Researcher: What surface does this nanobody cover on its target, a 5-hydroxyisourate hydrolase from core chlorophytes?
Target: MFGGAGEPGPPPAPAAAARADAPPLRSPITTHVLDTCLGRPAPGVGVTLARLAPGSAAAWELVAAGATNRDGRIPDLLPPADWVQPGHYRITFDVAEYQARCAAEQPAFFGPAASGGPARRFYPSVSVEFEIQPQQAREHFHVPLTWNPFGYSTYRGS
Starting nanobody: QVQLVESGGRLVQTGGSLRLSCAASGDTSGIIGMGWFRQAPGKEREFVAAIDWDDGETYYADSVAGRFTISRDNAKNTVALQMNSLKPEDTAIYYCAALKKLRGRVYIAYWGQGTQVTVSS

Structure prediction before any mutation:
Amino acid sequence: MFGGAGEPGPPPAPAAAARADAPPLRSPITTHVLDTCLGRPAPGVGVTLARLAPGSAAAWELVAAGATNRDGRIPDLLPPADWVQPGHYRITFDVAEYQARCAAEQPAFFGPAASGGPARRFYPSVSVEFEIQPQQAREHFHVPLTWNPFGYSTYRGS
Amino acid sequence: QVQLVESGGRLVQTGGSLRLSCAASGDTSGIIGMGWFRQAPGKEREFVAAIDWDDGETYYADSVAGRFTISRDNAKNTVALQMNSLKPEDTAIYYCAALKKLRGRVYIAYWGQGTQVTVSS
């Protein structure tokens, strides 16, 4: 909620007052899942955000978990902030559960999994690793996924 | 919620031994293992040891293998870390951690507040 609305009961002013041209605070790590098989945002995709425990090669701290909304997004993945903990992150998308649900909803389009079509599972999940350096702790990190049963891509967006 | 409480940290001389304990309380359902991490001043937190709740299999960082032993008492929801042949490099805050599985992957879901171990020359 941006300032400038009417009166009573607004949240307390942020400790650091935003300049008029500053963007509103949001989750410092965001994602968006597009289903390029069905040509739409992918709703209900389970998403887990983890950070590697410092000094470990394999111990992942659970940072957040959620599912994409009807627009394929999780706006509240992390609490709104202009700072994010630096570290080695992994975002994981439960695409297999999503795929199975879509196939059950549209069986004529997807066909049977045995036929090798879009109902056949290939990706059990998709994980994307990225690093946030200490000098980048005030940047925003958008890590989207475009996905279909046969391929995916990701990039750092904005 | 799970609460983890460490105890047993203190000052010891090089070559000495020390036993740390960690008790888990609250809703401990879903915990699949527990372990220890440590953080020396000015360094990142690092893995020390872990134990699997189901089969009792243990895992150790190379730096402590052969000197440290992790063990558990499932009746009390506790784990212990026996630390032998201590070196000044073992000086750190030692943190207990509890592991859970979510969507087929293992995560550290809870941390204790830490207990200080200091190894003097």

Modeller: It covers several strands and an adjoining loop, with CDR3 pairing backbone to backbone with target Trp60 and Leu62. Numbering is sequential along each chain, not an antibody scheme. Every structure and binding effect here is computed, not measured.

Researcher: Each trial mutates the binder's best design so far, the reference. What does p.Tyr107Pro do in CDR3, where tyrosine rests on target Thr48, Ala50 and Leu62?

Modeller: It is predicted to be very harmful, leaving no reliable pose. Proline probably sacrifices that packing and distorts the neighbouring backbone pairing.

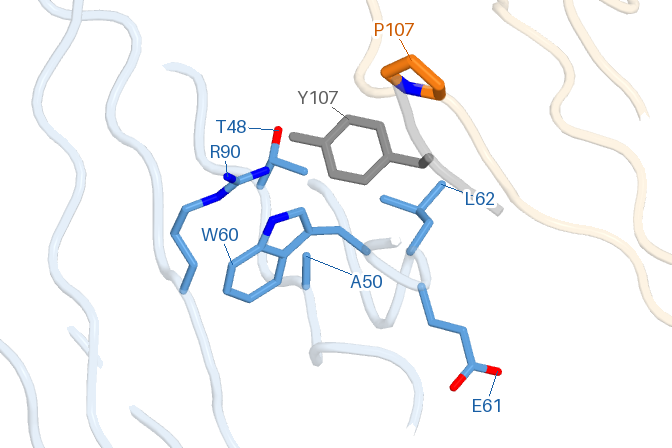
Binder p.Tyr107Pro overlaid on the earlier pose, old side chain gray and new orange, with target residues including Thr48, Ala50 and Leu62 in blue. Dashes in these pictures mark polar contacts in a single prediction; only those that persist from model to model count as bonds in the text.

Researcher: And p.Leu99Ala with p.Val106Arg? Neither CDR3 residue has a lasting target contact.

Modeller: The pair comes out ahead in the prediction and becomes the reference. Ala99 meets target Phe2, and Arg106 grazes target Trp60. The binder shifts, trading some contacts for others, including a backbone bond from its Phe47 to target Pro54. That reseating may explain the gain, but neither mutation can be credited alone.

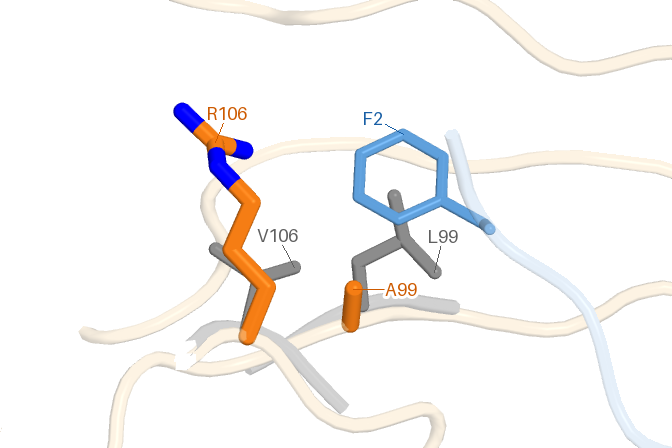
Binder p.Leu99Ala and p.Val106Arg, with target Phe2.

Researcher: What about p.Ile32Val with p.Arg105Asn? Ile32 in CDR1 has no steady contact. Arg105 in CDR3 lies near target Arg90, rests on Thr92 and hydrogen-bonds to Ser125 and Ser127.

Modeller: They are predicted to be helpful, and both are kept. Val32 stays clear, while Asn105 only brushes target Arg90 and Thr92. Relieving repulsion between positive charges may outweigh the lost hydrogen bonds, though Val32 could contribute.

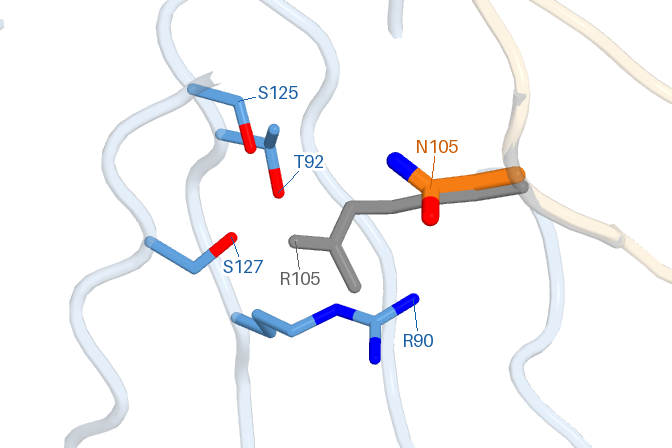
Binder p.Arg105Asn, with target Arg90, Thr92, Ser125 and Ser127.

Researcher: How do p.Arg106Ile and p.Tyr107Asn fare? Arg106 grazes target Trp60, and Tyr107 covers target Thr48, Ala50 and Leu62.

Modeller: They come out behind in the prediction and are dropped. Ile106 skims target Trp60 and Arg90. Asn107 keeps target Leu62 and hydrogen-bonds to Arg90, but leaves Thr48 and Ala50. The missing ring is a plausible cause, though not isolated here.

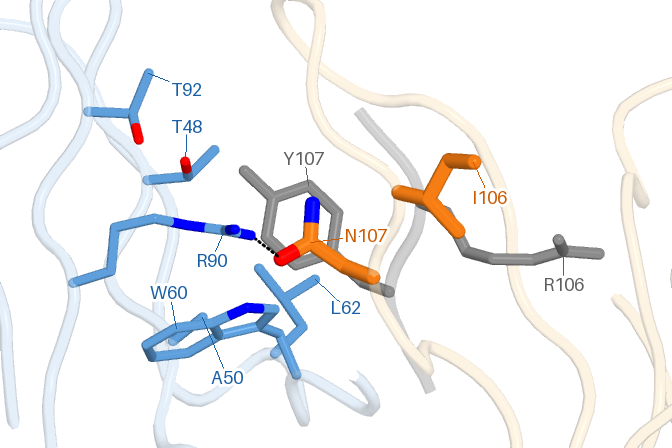
Binder p.Arg106Ile and p.Tyr107Asn, with target Thr48, Ala50, Trp60, Leu62 and Arg90.

Researcher: And p.Ile108Val with p.Ala109Pro, also in CDR3? Ile108 makes the backbone bonds to target Trp60 and Leu62 and leans on Glu61. Ala109 lightly touches target Met1 and Leu62.

Modeller: They are predicted to be severely harmful, with no dependable pose. Proline may disrupt the paired backbone, but valine's share is unknown.

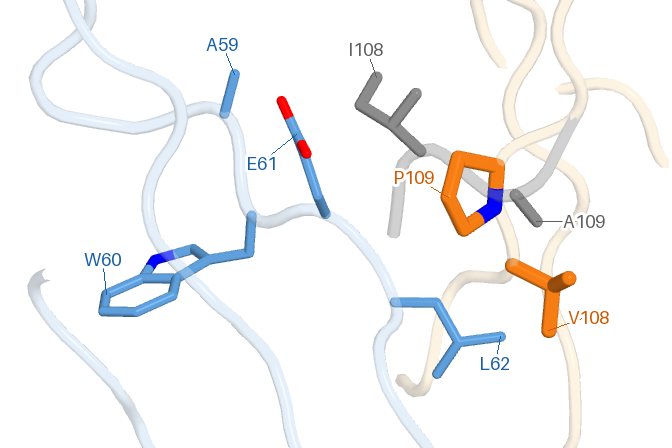
Binder p.Ile108Val and p.Ala109Pro overlaid on the earlier pose, with target Ala59 through Leu62.

Researcher: What of p.Ala109Tyr alone, at that light contact with target Met1 and Leu62?

Modeller: It comes out far behind in the prediction, again without a trustworthy pose. There is probably too little room for a ring, so alanine stays.

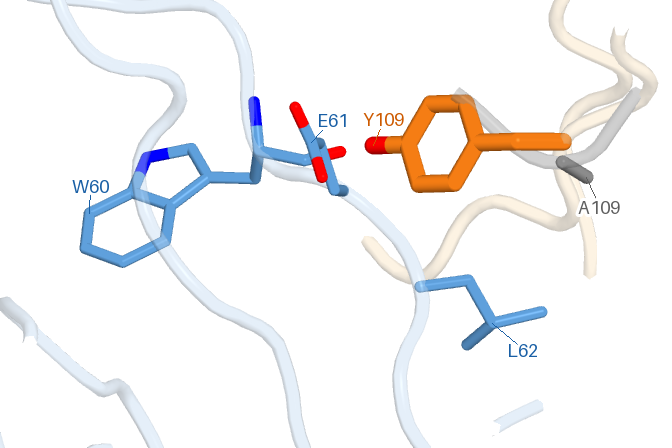
Binder p.Ala109Tyr overlaid on the earlier pose, with target Trp60, Glu61 and Leu62.

Researcher: And p.Ile108Tyr, where isoleucine pairs with the target backbone and leans on its Glu61?

Modeller: This is predicted to be strongly helpful, giving a new reference. Tyr108 keeps the backbone bonds and lies against target Ala59. The pose shifts, bringing binder Phe47 onto target Ala59 and binder Ala109 onto target Leu62. The broad ring seems to seat both framework and CDR3 more snugly.

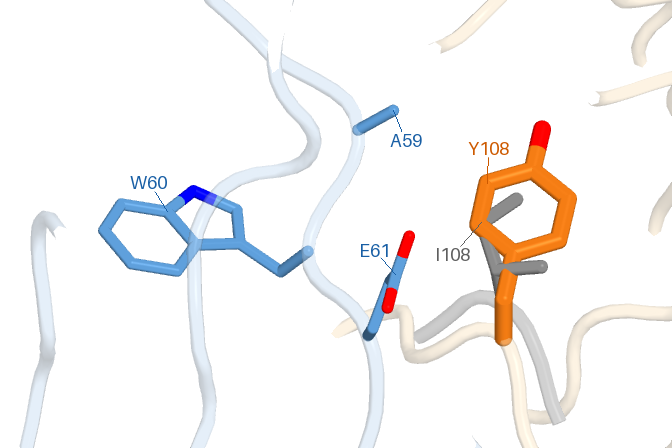
Binder p.Ile108Tyr, with target Ala59, Trp60 and Glu61.

Researcher: What about p.Val32Ile with p.Tyr108Leu? Val32 has no steady contact, while Tyr108 has the backbone bonds and target Ala59.

Modeller: The prediction puts them far behind. Ile32 stays clear, and Leu108 retains the bonds while touching target Ala59, Trp60 and Glu61. But the binder moves: its Glu44 loses a salt bridge to target Arg51, its Glu46 leaves target Pro54, and its Phe47 leaves target Ala59. Those framework losses may be the cost.

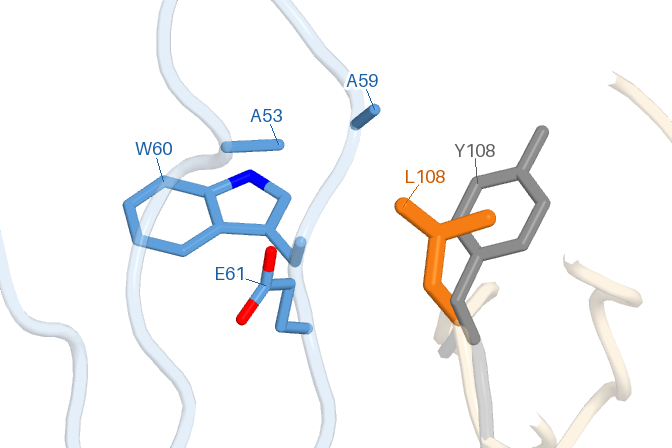
Binder p.Tyr108Leu, with target Ala53, Ala59, Trp60 and Glu61.

Researcher: And p.Tyr107Asn by itself, replacing the ring on target Thr48, Ala50 and Leu62?

Modeller: It is predicted to be harmful. Asn107 again touches target Leu62 and bonds to Arg90, while the pose shifts and binder Arg103 loses its hydrogen bond to target Thr48. A new polar contact apparently cannot replace the ring's coverage.

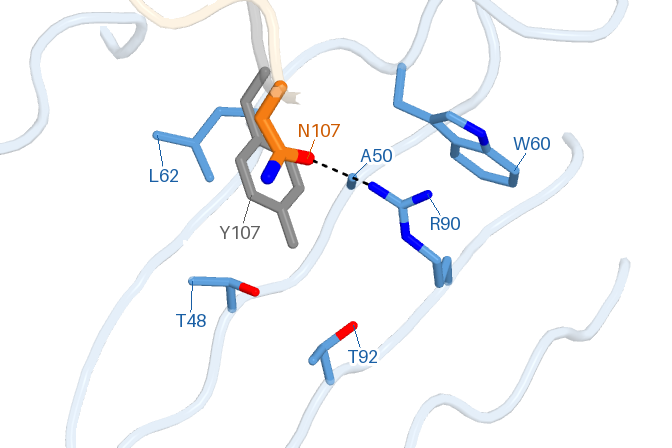
Binder p.Tyr107Asn, with target Thr48, Ala50, Leu62 and Arg90.

Researcher: How about p.Tyr108Ser with p.Ala109Ile? The old residues rest on target Ala59 and Leu62, respectively.

Modeller: They come out well behind in the prediction, and no convincing pose emerges. Losing the ring, crowding position 109, or both could be responsible.

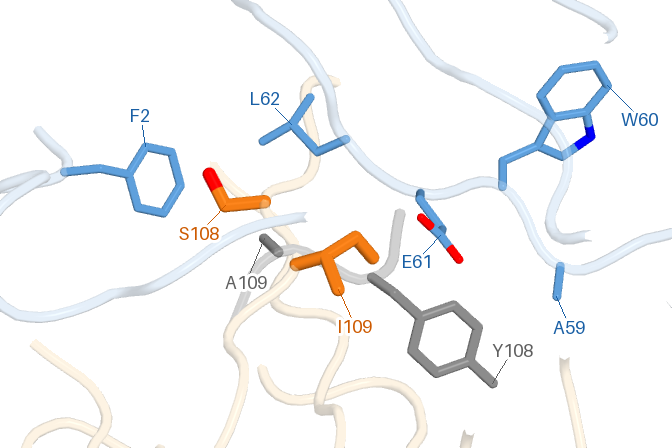
Binder p.Tyr108Ser and p.Ala109Ile overlaid on the earlier pose, with target Phe2 and Ala59 through Leu62.

Researcher: And p.Arg106Ile with p.Tyr108Arg? Arg106 skims target Trp60, and Tyr108 lies on target Ala59.

Modeller: This pair is predicted to be very harmful, with the pose left uncertain. A flexible, charged arginine may suit that nonpolar contact poorly, though Ile106 could share the blame.

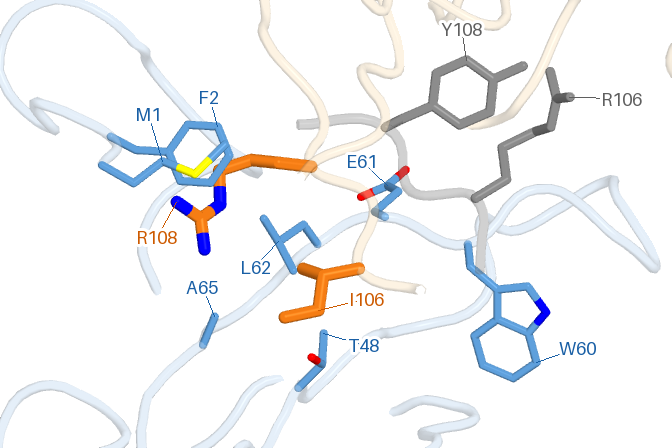
Binder p.Arg106Ile and p.Tyr108Arg overlaid on the earlier pose, with target residues including Trp60, Glu61 and Leu62.

Researcher: What do p.Lys100Met and p.Tyr107His do? Lys100 in CDR3 brushes target Leu62, which Tyr107 covers along with Thr48 and Ala50.

Modeller: They come out behind in the prediction. Met100 has no steady contact, His107 retains only target Leu62, and binder Arg103 again loses its bond to target Thr48. The smaller, more polar ring may not span the patch, although its effect is not isolated.

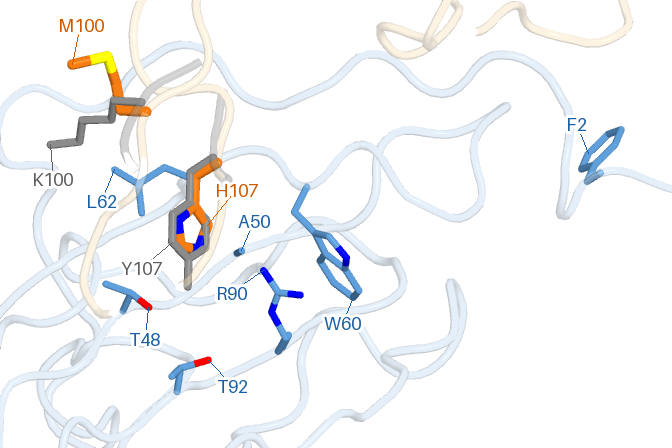
Binder p.Lys100Met and p.Tyr107His, with target Phe2, Thr48, Ala50 and Leu62.

Researcher: And p.Tyr107Gly with p.Tyr110Arg? Tyr107 covers that same patch, while Tyr110 in CDR3 has no lasting contact.

Modeller: Together they are predicted to be strongly harmful. Gly107 merely grazes target Trp60 and Leu62, and Arg110 stays clear. In the shifted pose, binder Asn105 bonds to target Thr48 and Arg90, while binder Arg103 loses its bond to Thr48. Lost packing and a looser backbone are likely causes, but Arg110 may matter too.

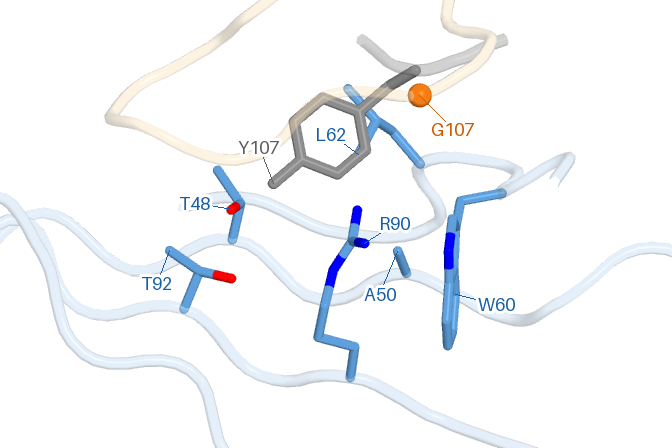
Binder p.Tyr107Gly, with target Thr48, Ala50, Trp60 and Leu62.

Researcher: What about p.Tyr108Leu alone, where the ring meets target Ala59?

Modeller: It falls far behind in the prediction, even with Val32 kept. Leu108 holds the backbone bonds and touches target Ala59, Trp60 and Glu61, yet binder Glu44, Glu46 and Phe47 lose contacts with target Arg51, Pro54 and Gly55, respectively. Tyrosine thus appears to support the framework's fit.

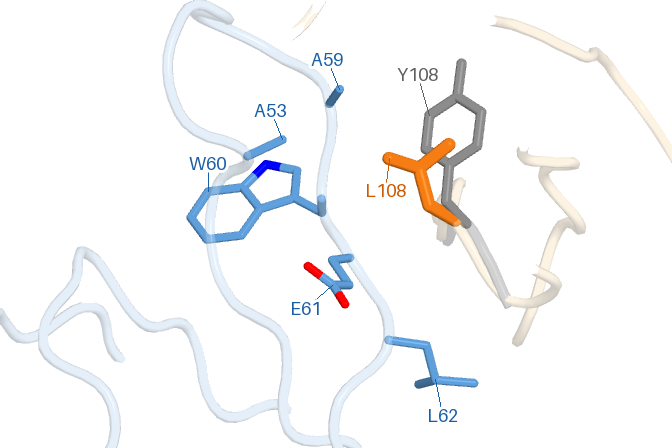
Binder p.Tyr108Leu, with target Ala53 and Ala59 through Leu62.

Researcher: And p.Arg106Glu, where arginine just reaches target Trp60?

Modeller: It is predicted to be harmless, ranking about level, so the reference stands. Glu106 makes the same faint contact, suggesting that charge matters little here.

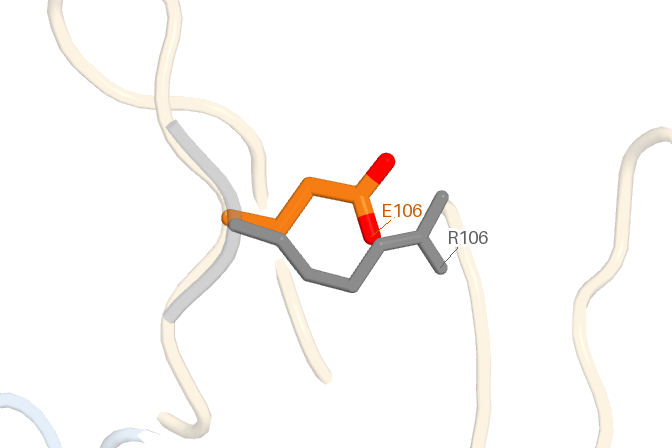
Binder p.Arg106Glu, with no target residue close enough to be drawn.

Researcher: Which design is best overall?

Modeller: The one carrying p.Ile32Val, p.Leu99Ala, p.Arg105Asn, p.Val106Arg and p.Ile108Tyr. It comes out far ahead of the start in the prediction, with a confidently modelled interface.
Final nanobody: QVQLVESGGRLVQTGGSLRLSCAASGDTSGIVGMGWFRQAPGKEREFVAAIDWDDGETYYADSVAGRFTISRDNAKNTVALQMNSLKPEDTAIYYCAAAKKLRGNRYYAYWGQGTQVTVSS

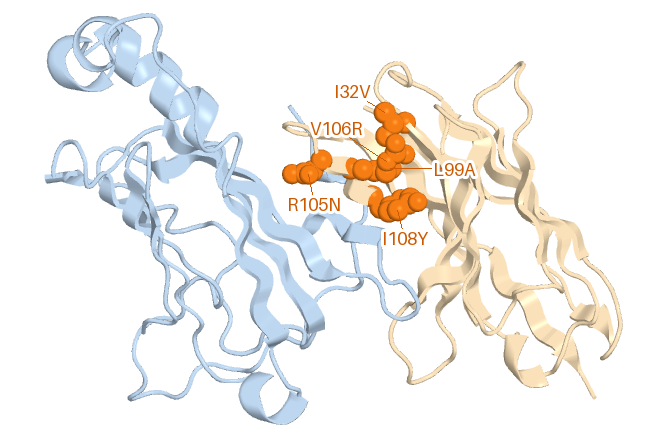
The final complex, target pale blue and binder pale orange, with side chains that differ from the start as orange spheres.

Researcher: So what does this target want from a binder?

Modeller: The predictions favor adjacent tyrosines in CDR3: Tyr107 spanning target Thr48, Ala50 and Leu62, and Tyr108 on target Ala59, its backbone paired with target Trp60 and Leu62. They favor small alanine at binder position 109 and, less certainly, a neutral residue at 105, near target Arg90. Position 106 accepts either charge.

Untested but present in the modelled interface are salt bridges from binder Glu44, Arg45 and Arg103 to target Arg51, Glu61 and Asp94, respectively, and binder Phe47 lying along the target loop at Pro54.

The predictions disfavor replacing either tyrosine with something smaller, adding bulk at 109, or putting proline beside the paired backbone.